User: The target is an RNA-binding protein from Candidatus Altarchaeales.

Target sequence: MCESEIYIIHKGTEVMEKFMDEVVFVNVDNDKITFGKMFGEEKDLTGYKIVAIDLLNHRILTEKI

Starting antibody Fv, each chain numbered sequentially: VH: DVQLVESGGGLVQPGGSLRLSCTVSGISVNDYVMTWVRQAPGKGLEYIGYIGSGGSTNYADSVKGRFTISKDTSKNTVYLQMNSLRAEDTAVYYCARPSTNEYEDPLWGQGTLVTVSS VL: DIQMTQSPSTLSASVGDRVTITCQSSQNITGLFVLSWYQQKPGKAPKLLIYWTRLLESGVPSRFSGSGSGTEFTLTISSLQPDDFATYYCAGAGPDSPLTFGQGTKLEIK

The two are predicted to dock like this:
Amino acid sequence: MCESEIYIIHKGTEVMEKFMDEVVFVNVDNDKITFGKMFGEEKDLTGYKIVAIDLLNHRILTEKI
Amino acid sequence: DVQLVESGGGLVQPGGSLRLSCTVSGISVNDYVMTWVRQAPGKGLEYIGYIGSGGSTNYADSVKGRFTISKDTSKNTVYLQMNSLRAEDTAVYYCARPSTNEYEDPLWGQGTLVTVSS
Amino acid sequence: DIQMTQSPSTLSASVGDRVTITCQSSQNITGLFVLSWYQQKPGKAPKLLIYWTRLLESGVPSRFSGSGSGTEFTLTISSLQPDDFATYYCAGAGPDSPLTFGQGTKLEIK
């Protein structure tokens, strides 16, 4: 599957929290990131940035600005 | 200012139970991932688990099934419930809060000692 | 799970020395993995020095640097100062690997 998992890294404790799975699109507008599933569900992260994308394993890592 | 204070440590026998508290001031525990890390005497650091802002939890394999992390927002406190304690659980237990933005440092408490001994 | 092994376990050095501490993972890192370095002094909680292998935390002196990839990561102090005598830990985490600390390296005054 080409669906992605979205994680938040919590700097200083290095906790990596799963935010969302089964993501098929990502839209970035300044400090707002929108993630969507194939069938309807969307979630936003505001005040976050994408810090890494693992293309091989379909994972996106975010961190609070 | 923001402070994290661990408490509830002490001497307990193998097989016993103990609940640690991490009392937080200056911020709400609901807004952050809160993490427990322990350090056995003379040894290195070991991750225990976390509780997310939404209440989700994660545990290291060494404690999964025996330890439970919870929080009480009215007391602004995170708990570590430890059951079926073993000698290898002897350690100083720290709670920690991550950085909240580029201008805030992560915070760790001073720790509370748990000794598991007959 | 990925294990992190530090070397040396203890290092004796003098003020002004260049020191290097190594952290080695048990498996080749092929996905997302955040590698950090912590400093801990007796009776104190750990302090984050470096995250993402090489990015210095705010307020950390530039004599500290980090590098590495794959299975081997290093922390270097270019000119040791009195405040740097402490125990150092590497820590790594990824989506498939829970947070894991190295066993620590104690840096002592010679």

All structures and binding effects here are computed predictions rather than laboratory measurements.

The first round is light-chain P95L. The proline rests against target Y7, M16 and R59. How would you describe the impact on binding?

Advisor: Negative, most likely. Leucine reaches the same residues, so the loss may come from giving up proline's restraint on the loop.

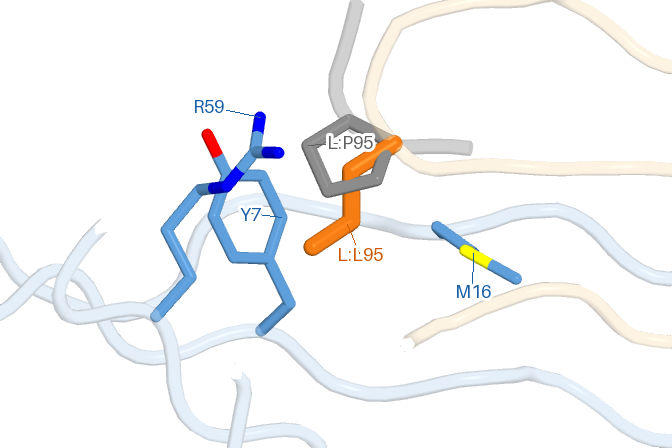
Light-chain P95L beside Y7, M16 and R59, with the old side chain gray, the new one orange and target residues blue. Throughout, dashed lines are the polar contacts of just the one model drawn; a bond that most other predictions lack is treated as absent in the text.

User: Heavy-chain P106 touches target G12, and light-chain W52 lies against target V51 and L61. Is P106T/W52F worse than the incumbent?

Advisor: No, it's predicted to be better, and it becomes the incumbent. Both positions keep their partners, while light-chain V34 gains target M16 and light-chain L99 gains target E14. The fit may be closer, but neither mutation can be credited alone.

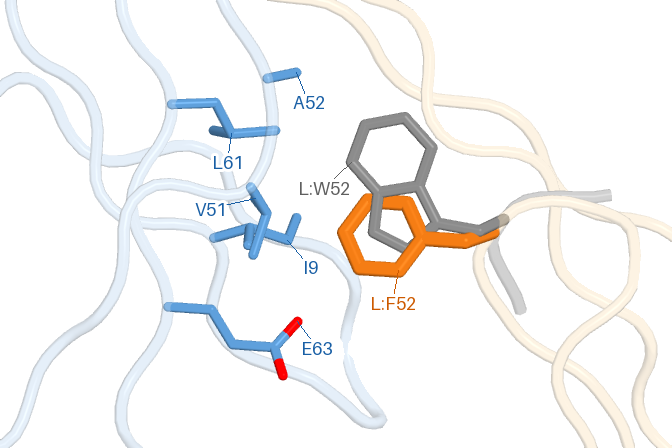
Light-chain W52F near target V51 and L61.

User: Light-chain L32 lies against target D54 and R59, with a backbone hydrogen bond to D54. Does L32N leave affinity intact?

Advisor: No, predicted affinity drops sharply, and no reliable binding pose emerges. Leucine's nonpolar bulk probably helps seat this loop.

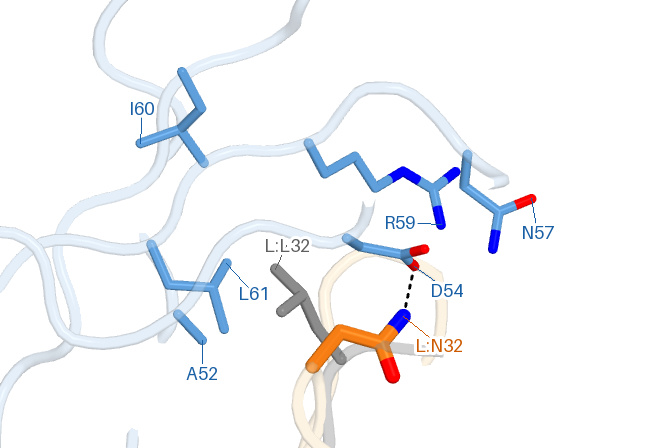
Light-chain L32N near target D54 and R59.

User: Heavy-chain R97 only grazes target T13. Should I expect R97I to boost binding?

Advisor: No, expect a decline. Isoleucine also grazes T13, and light-chain L99 loses target E14. Arginine may support the loop's shape indirectly.

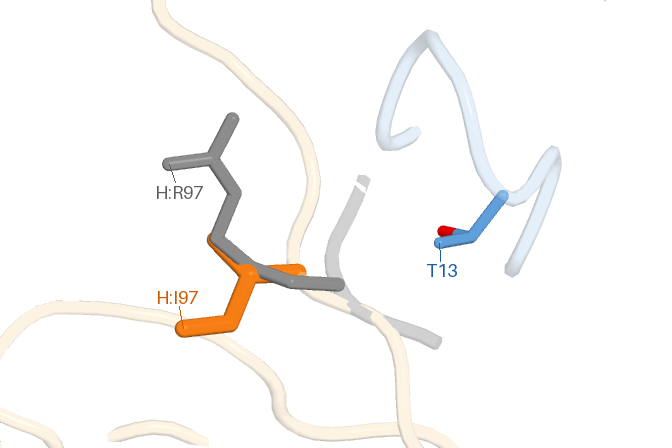
Heavy-chain R97I near target T13.

User: Light-chain D96 forms a salt bridge with target R59. What is the impact of D96W?

Advisor: Strongly negative, most likely. Tryptophan merely brushes target D54 and R59, apparently giving up a charge pair for little packing in return.

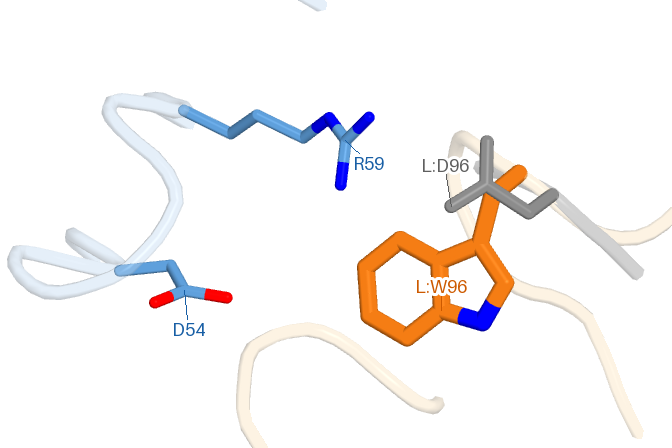
Light-chain D96W near target D54 and R59.

User: Light-chain V34 sits against target I9 and M16. Is V34L worse than the incumbent?

Advisor: Yes, far worse in the predictions. Leucine touches the same pair, so the contacts don't explain it. The space may suit only a compact side chain.

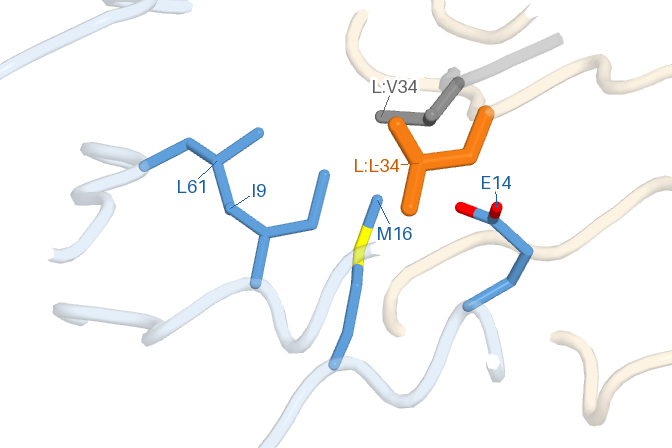
Light-chain V34L beside target I9 and M16.

User: Light-chain G31 skims target D54 and N57, while light-chain F33 has no consistent target contact. Does G31F/F33A leave affinity intact?

Advisor: No, computed affinity falls steeply, with no dependable pose. Replacing a flexible glycine or removing a ring could each distort the loop around light-chain L32.

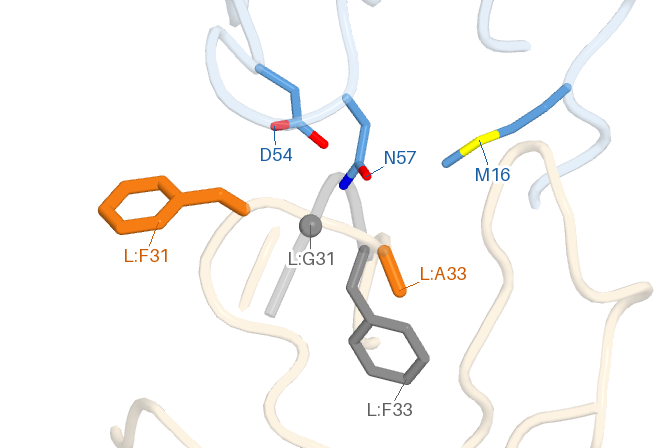
Light-chain G31F/F33A near target M16, D54 and N57.

User: Light-chain L99 contacts target E14. Should I expect a boost from L99F?

Advisor: No, expect weaker binding. Phenylalanine keeps E14 and adds target T13, but its rigid ring may fit less comfortably beside these polar residues.

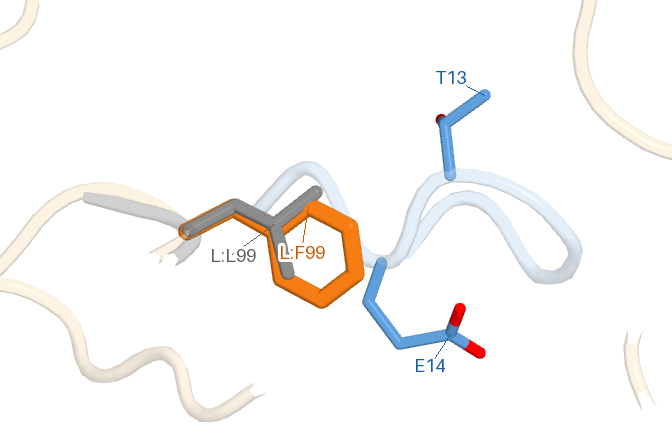
Light-chain L99F beside target T13 and E14.

User: Heavy-chain S99 touches target K11, and their backbones share a hydrogen bond. How would you describe the impact of S99E?

Advisor: Positive, most likely, and it joins the incumbent. Glutamate keeps that bond, adds a salt bridge to K11 and reaches target G12. Light-chain Y51 also gains a hydrogen bond to K11. Pairing with the lysine's positive charge plausibly drives the gain.

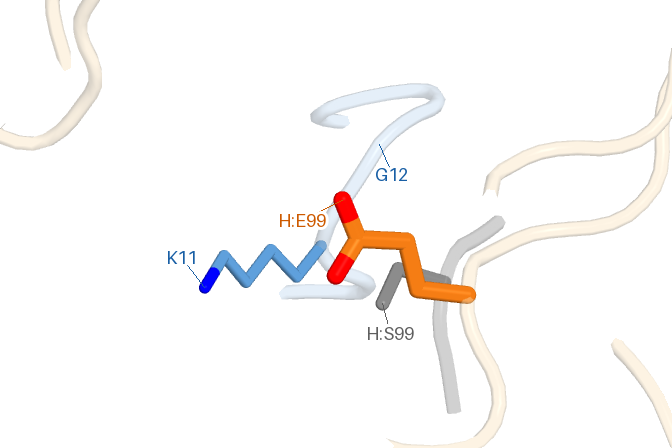
Heavy-chain S99E beside target K11 and G12.

User: Heavy-chain A96 hardly reaches target T13. Is A96E worse than the incumbent?

Advisor: Yes, it's predicted to be much worse. Glutamate presses on T13 without finding a positive partner, and light-chain Y51 loses its hydrogen bond to target K11. Burying a charge here is probably costly.

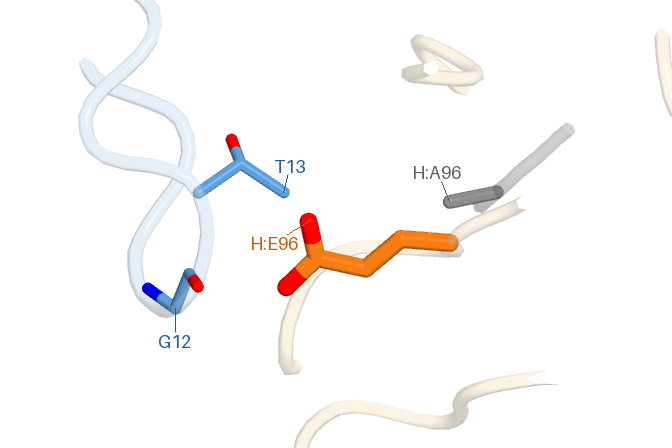
Heavy-chain A96E near target G12 and T13.

User: In the incumbent, light-chain L32 contacts target A52, D54, R59 and L61, and keeps its backbone bond to D54. Does L32D leave affinity intact?

Advisor: No, modelled affinity drops heavily. Aspartate forms a salt bridge with R59, but sits near the like-charged D54 and loses A52 and the backbone bond. Since neutral asparagine also fares badly, the shared problem is probably lost hydrophobic packing.

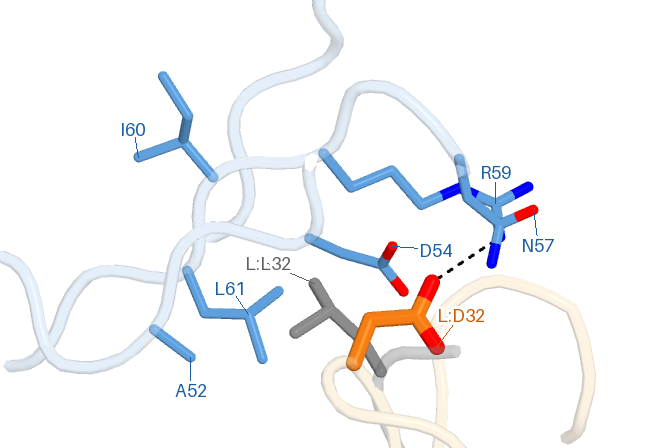
Light-chain L32D among target A52, D54, R59 and L61.

User: Heavy-chain R97 grazes target T13, and heavy-chain T106 touches target G12. Should I expect R97Q/T106S to boost binding?

Advisor: No, expect a large decline, with no trustworthy pose. The earlier R97I result casts suspicion on losing arginine, though threonine's methyl group could matter too.

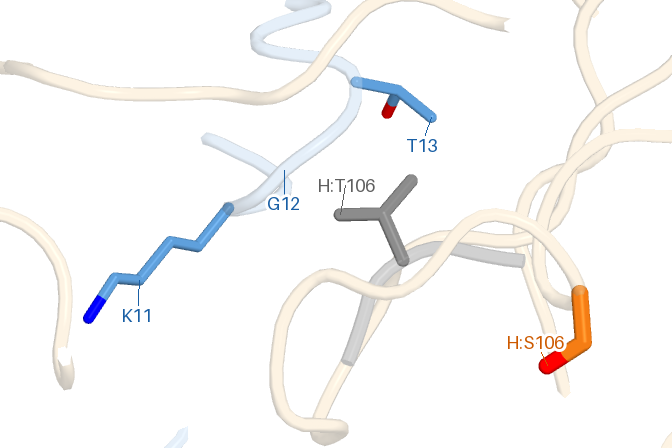
Heavy-chain T106S, laid onto the incumbent's pose, near target K11, G12 and T13.

User: Heavy-chain Y50 lies on target V15 and E17, and light-chain A93 just brushes target E14 and M16. What is the impact of Y50E/A93D?

Advisor: Very negative, most likely, and the prediction settles on no convincing pose. Both mutations put acids near target glutamates, and one removes a ring from V15. Repulsion or lost packing could be responsible.

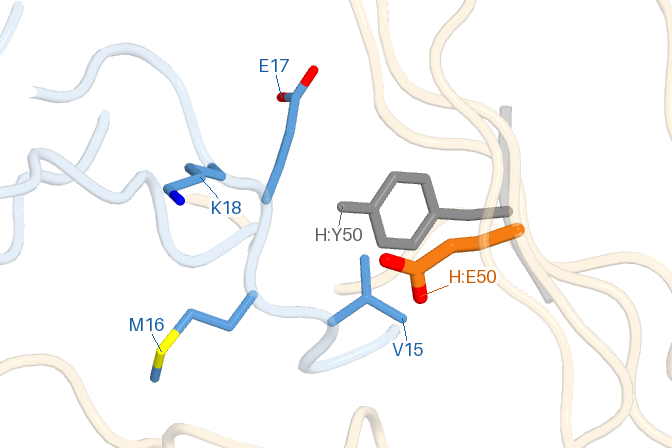
Heavy-chain Y50E, laid onto the incumbent's pose, near target V15 and E17.

User: Light-chain F52 rests on target V51 and L61. Is the reversion F52W worse than the incumbent?

Advisor: No, they're predicted to be comparable, so phenylalanine stays. Tryptophan keeps both contacts and adds a hydrogen bond to target E63, without evident benefit. Either ring seems to serve, hinting that heavy-chain P106T mattered more in the earlier pair.

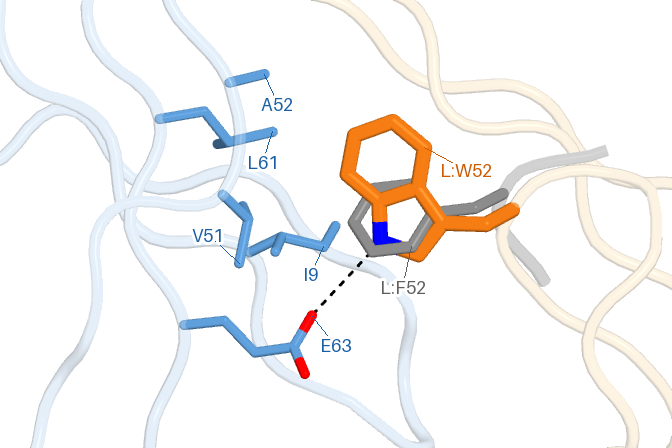
Light-chain F52W near target V51, L61 and E63.

User: Light-chain Y51, in the framework, lies against target K11 and hydrogen-bonds to it. Does Y51E leave affinity intact?

Advisor: Predicted affinity actually increases, making this the incumbent. Glutamate forms a salt bridge with K11 and touches target E14, while heavy-chain E99 loses its own bridge to K11. The new pairing seems to outweigh that loss and the nearby negative charges of target E14 and E63.

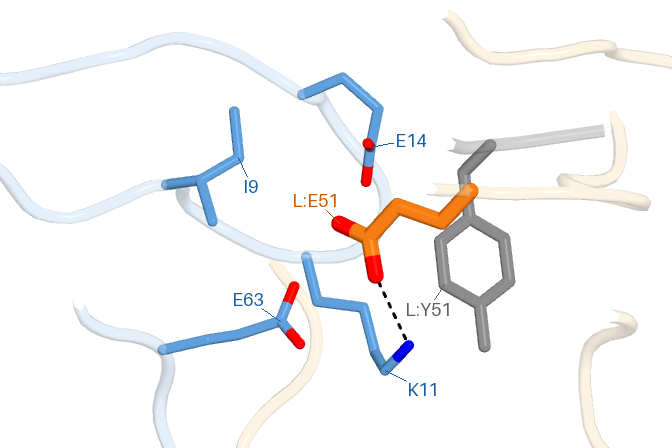
Light-chain Y51E among target K11, E14 and E63.

User: Light-chain A93 makes only glancing contact with target E14 and M16. Should I expect A93R to boost binding?

Advisor: No, a decline is likely. Arginine lies on target V15 and M16 and hydrogen-bonds to the M16 backbone, but light-chain V34, F52 and L99 each lose a contact. Its bulk may displace its neighbors.

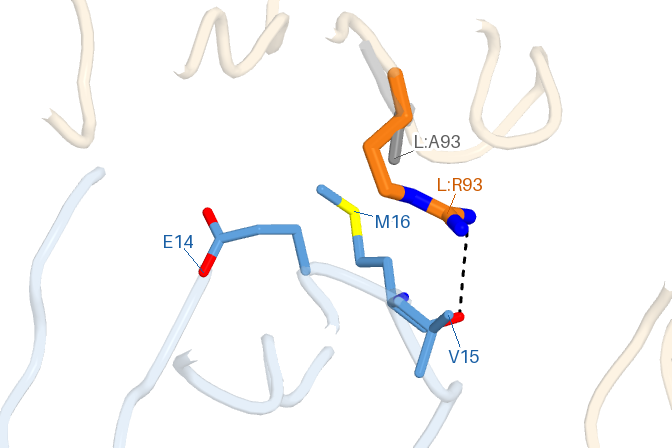
Light-chain A93R beside target E14, V15 and M16.

User: Light-chain E51 pairs with target K11 and touches E14, while light-chain F52 now contacts target I9, V51 and E63. How would you describe the impact of E51D/F52N?

Advisor: Negative, most likely. The shorter aspartate loses the salt bridge but stays near E14 and E63, and asparagine makes no lasting contact. Either loss could account for the decline.

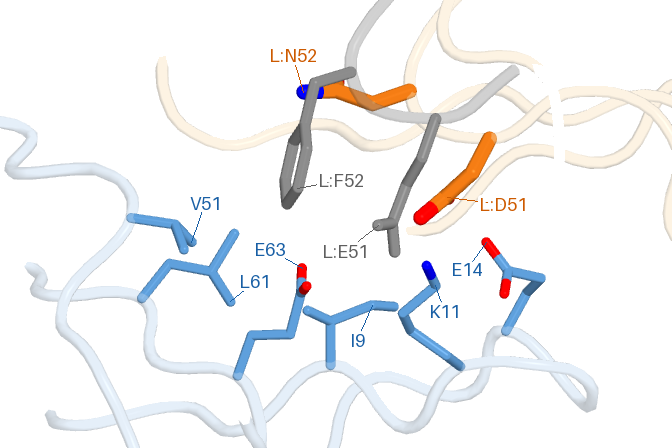
Light-chain E51D/F52N near target I9, K11, E14, V51 and E63.

User: Which design is best overall?

Advisor: The one combining heavy-chain S99E/P106T with light-chain Y51E/W52F. It is predicted to bind far better than the start, with a confidently modelled interface.

Final sequence: VH: DVQLVESGGGLVQPGGSLRLSCTVSGISVNDYVMTWVRQAPGKGLEYIGYIGSGGSTNYADSVKGRFTISKDTSKNTVYLQMNSLRAEDTAVYYCARPETNEYEDTLWGQGTLVTVSS VL: DIQMTQSPSTLSASVGDRVTITCQSSQNITGLFVLSWYQQKPGKAPKLLIEFTRLLESGVPSRFSGSGSGTEFTLTISSLQPDDFATYYCAGAGPDSPLTFGQGTKLEIK

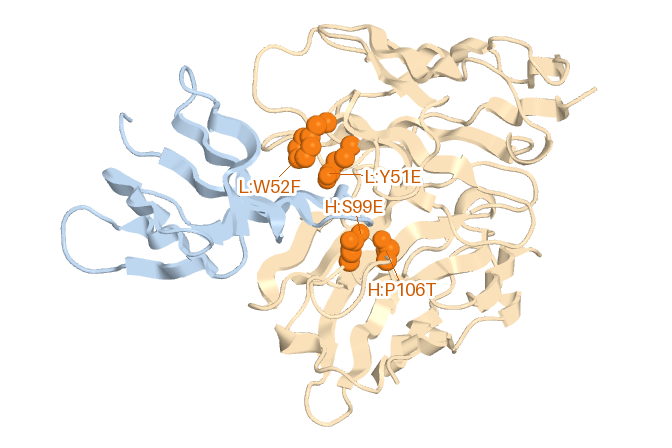
The final complex, with the target pale blue, the binder pale orange and the mutated side chains as orange spheres.

User: What does this target want from a binder?

Advisor: The predictions favor acids that reach its basic residues. Light-chain E51 and E57 pair with target K11, whose backbone is held by heavy-chain E99, and light-chain D96 pairs with target R59.

Its nonpolar strand surface favors closely fitted hydrophobic side chains: light-chain leucine at 32 against target L61, valine at 34 against I9 and M16, an aromatic ring at 52 over V51, and proline at 95 against Y7 and M16. Heavy-chain Y47 and Y50 cover target V15.

Around target G12 to E14, the favored design keeps hydrogen bonds from light-chain S36 and Y38, along with heavy-chain R97 and T106.

The predictions argue against polar replacements at light-chain 32, extra bulk at light-chain 34, 93 and 99, and an unpaired acid at heavy-chain 96. Added contacts alone are a poor guide to predicted binding.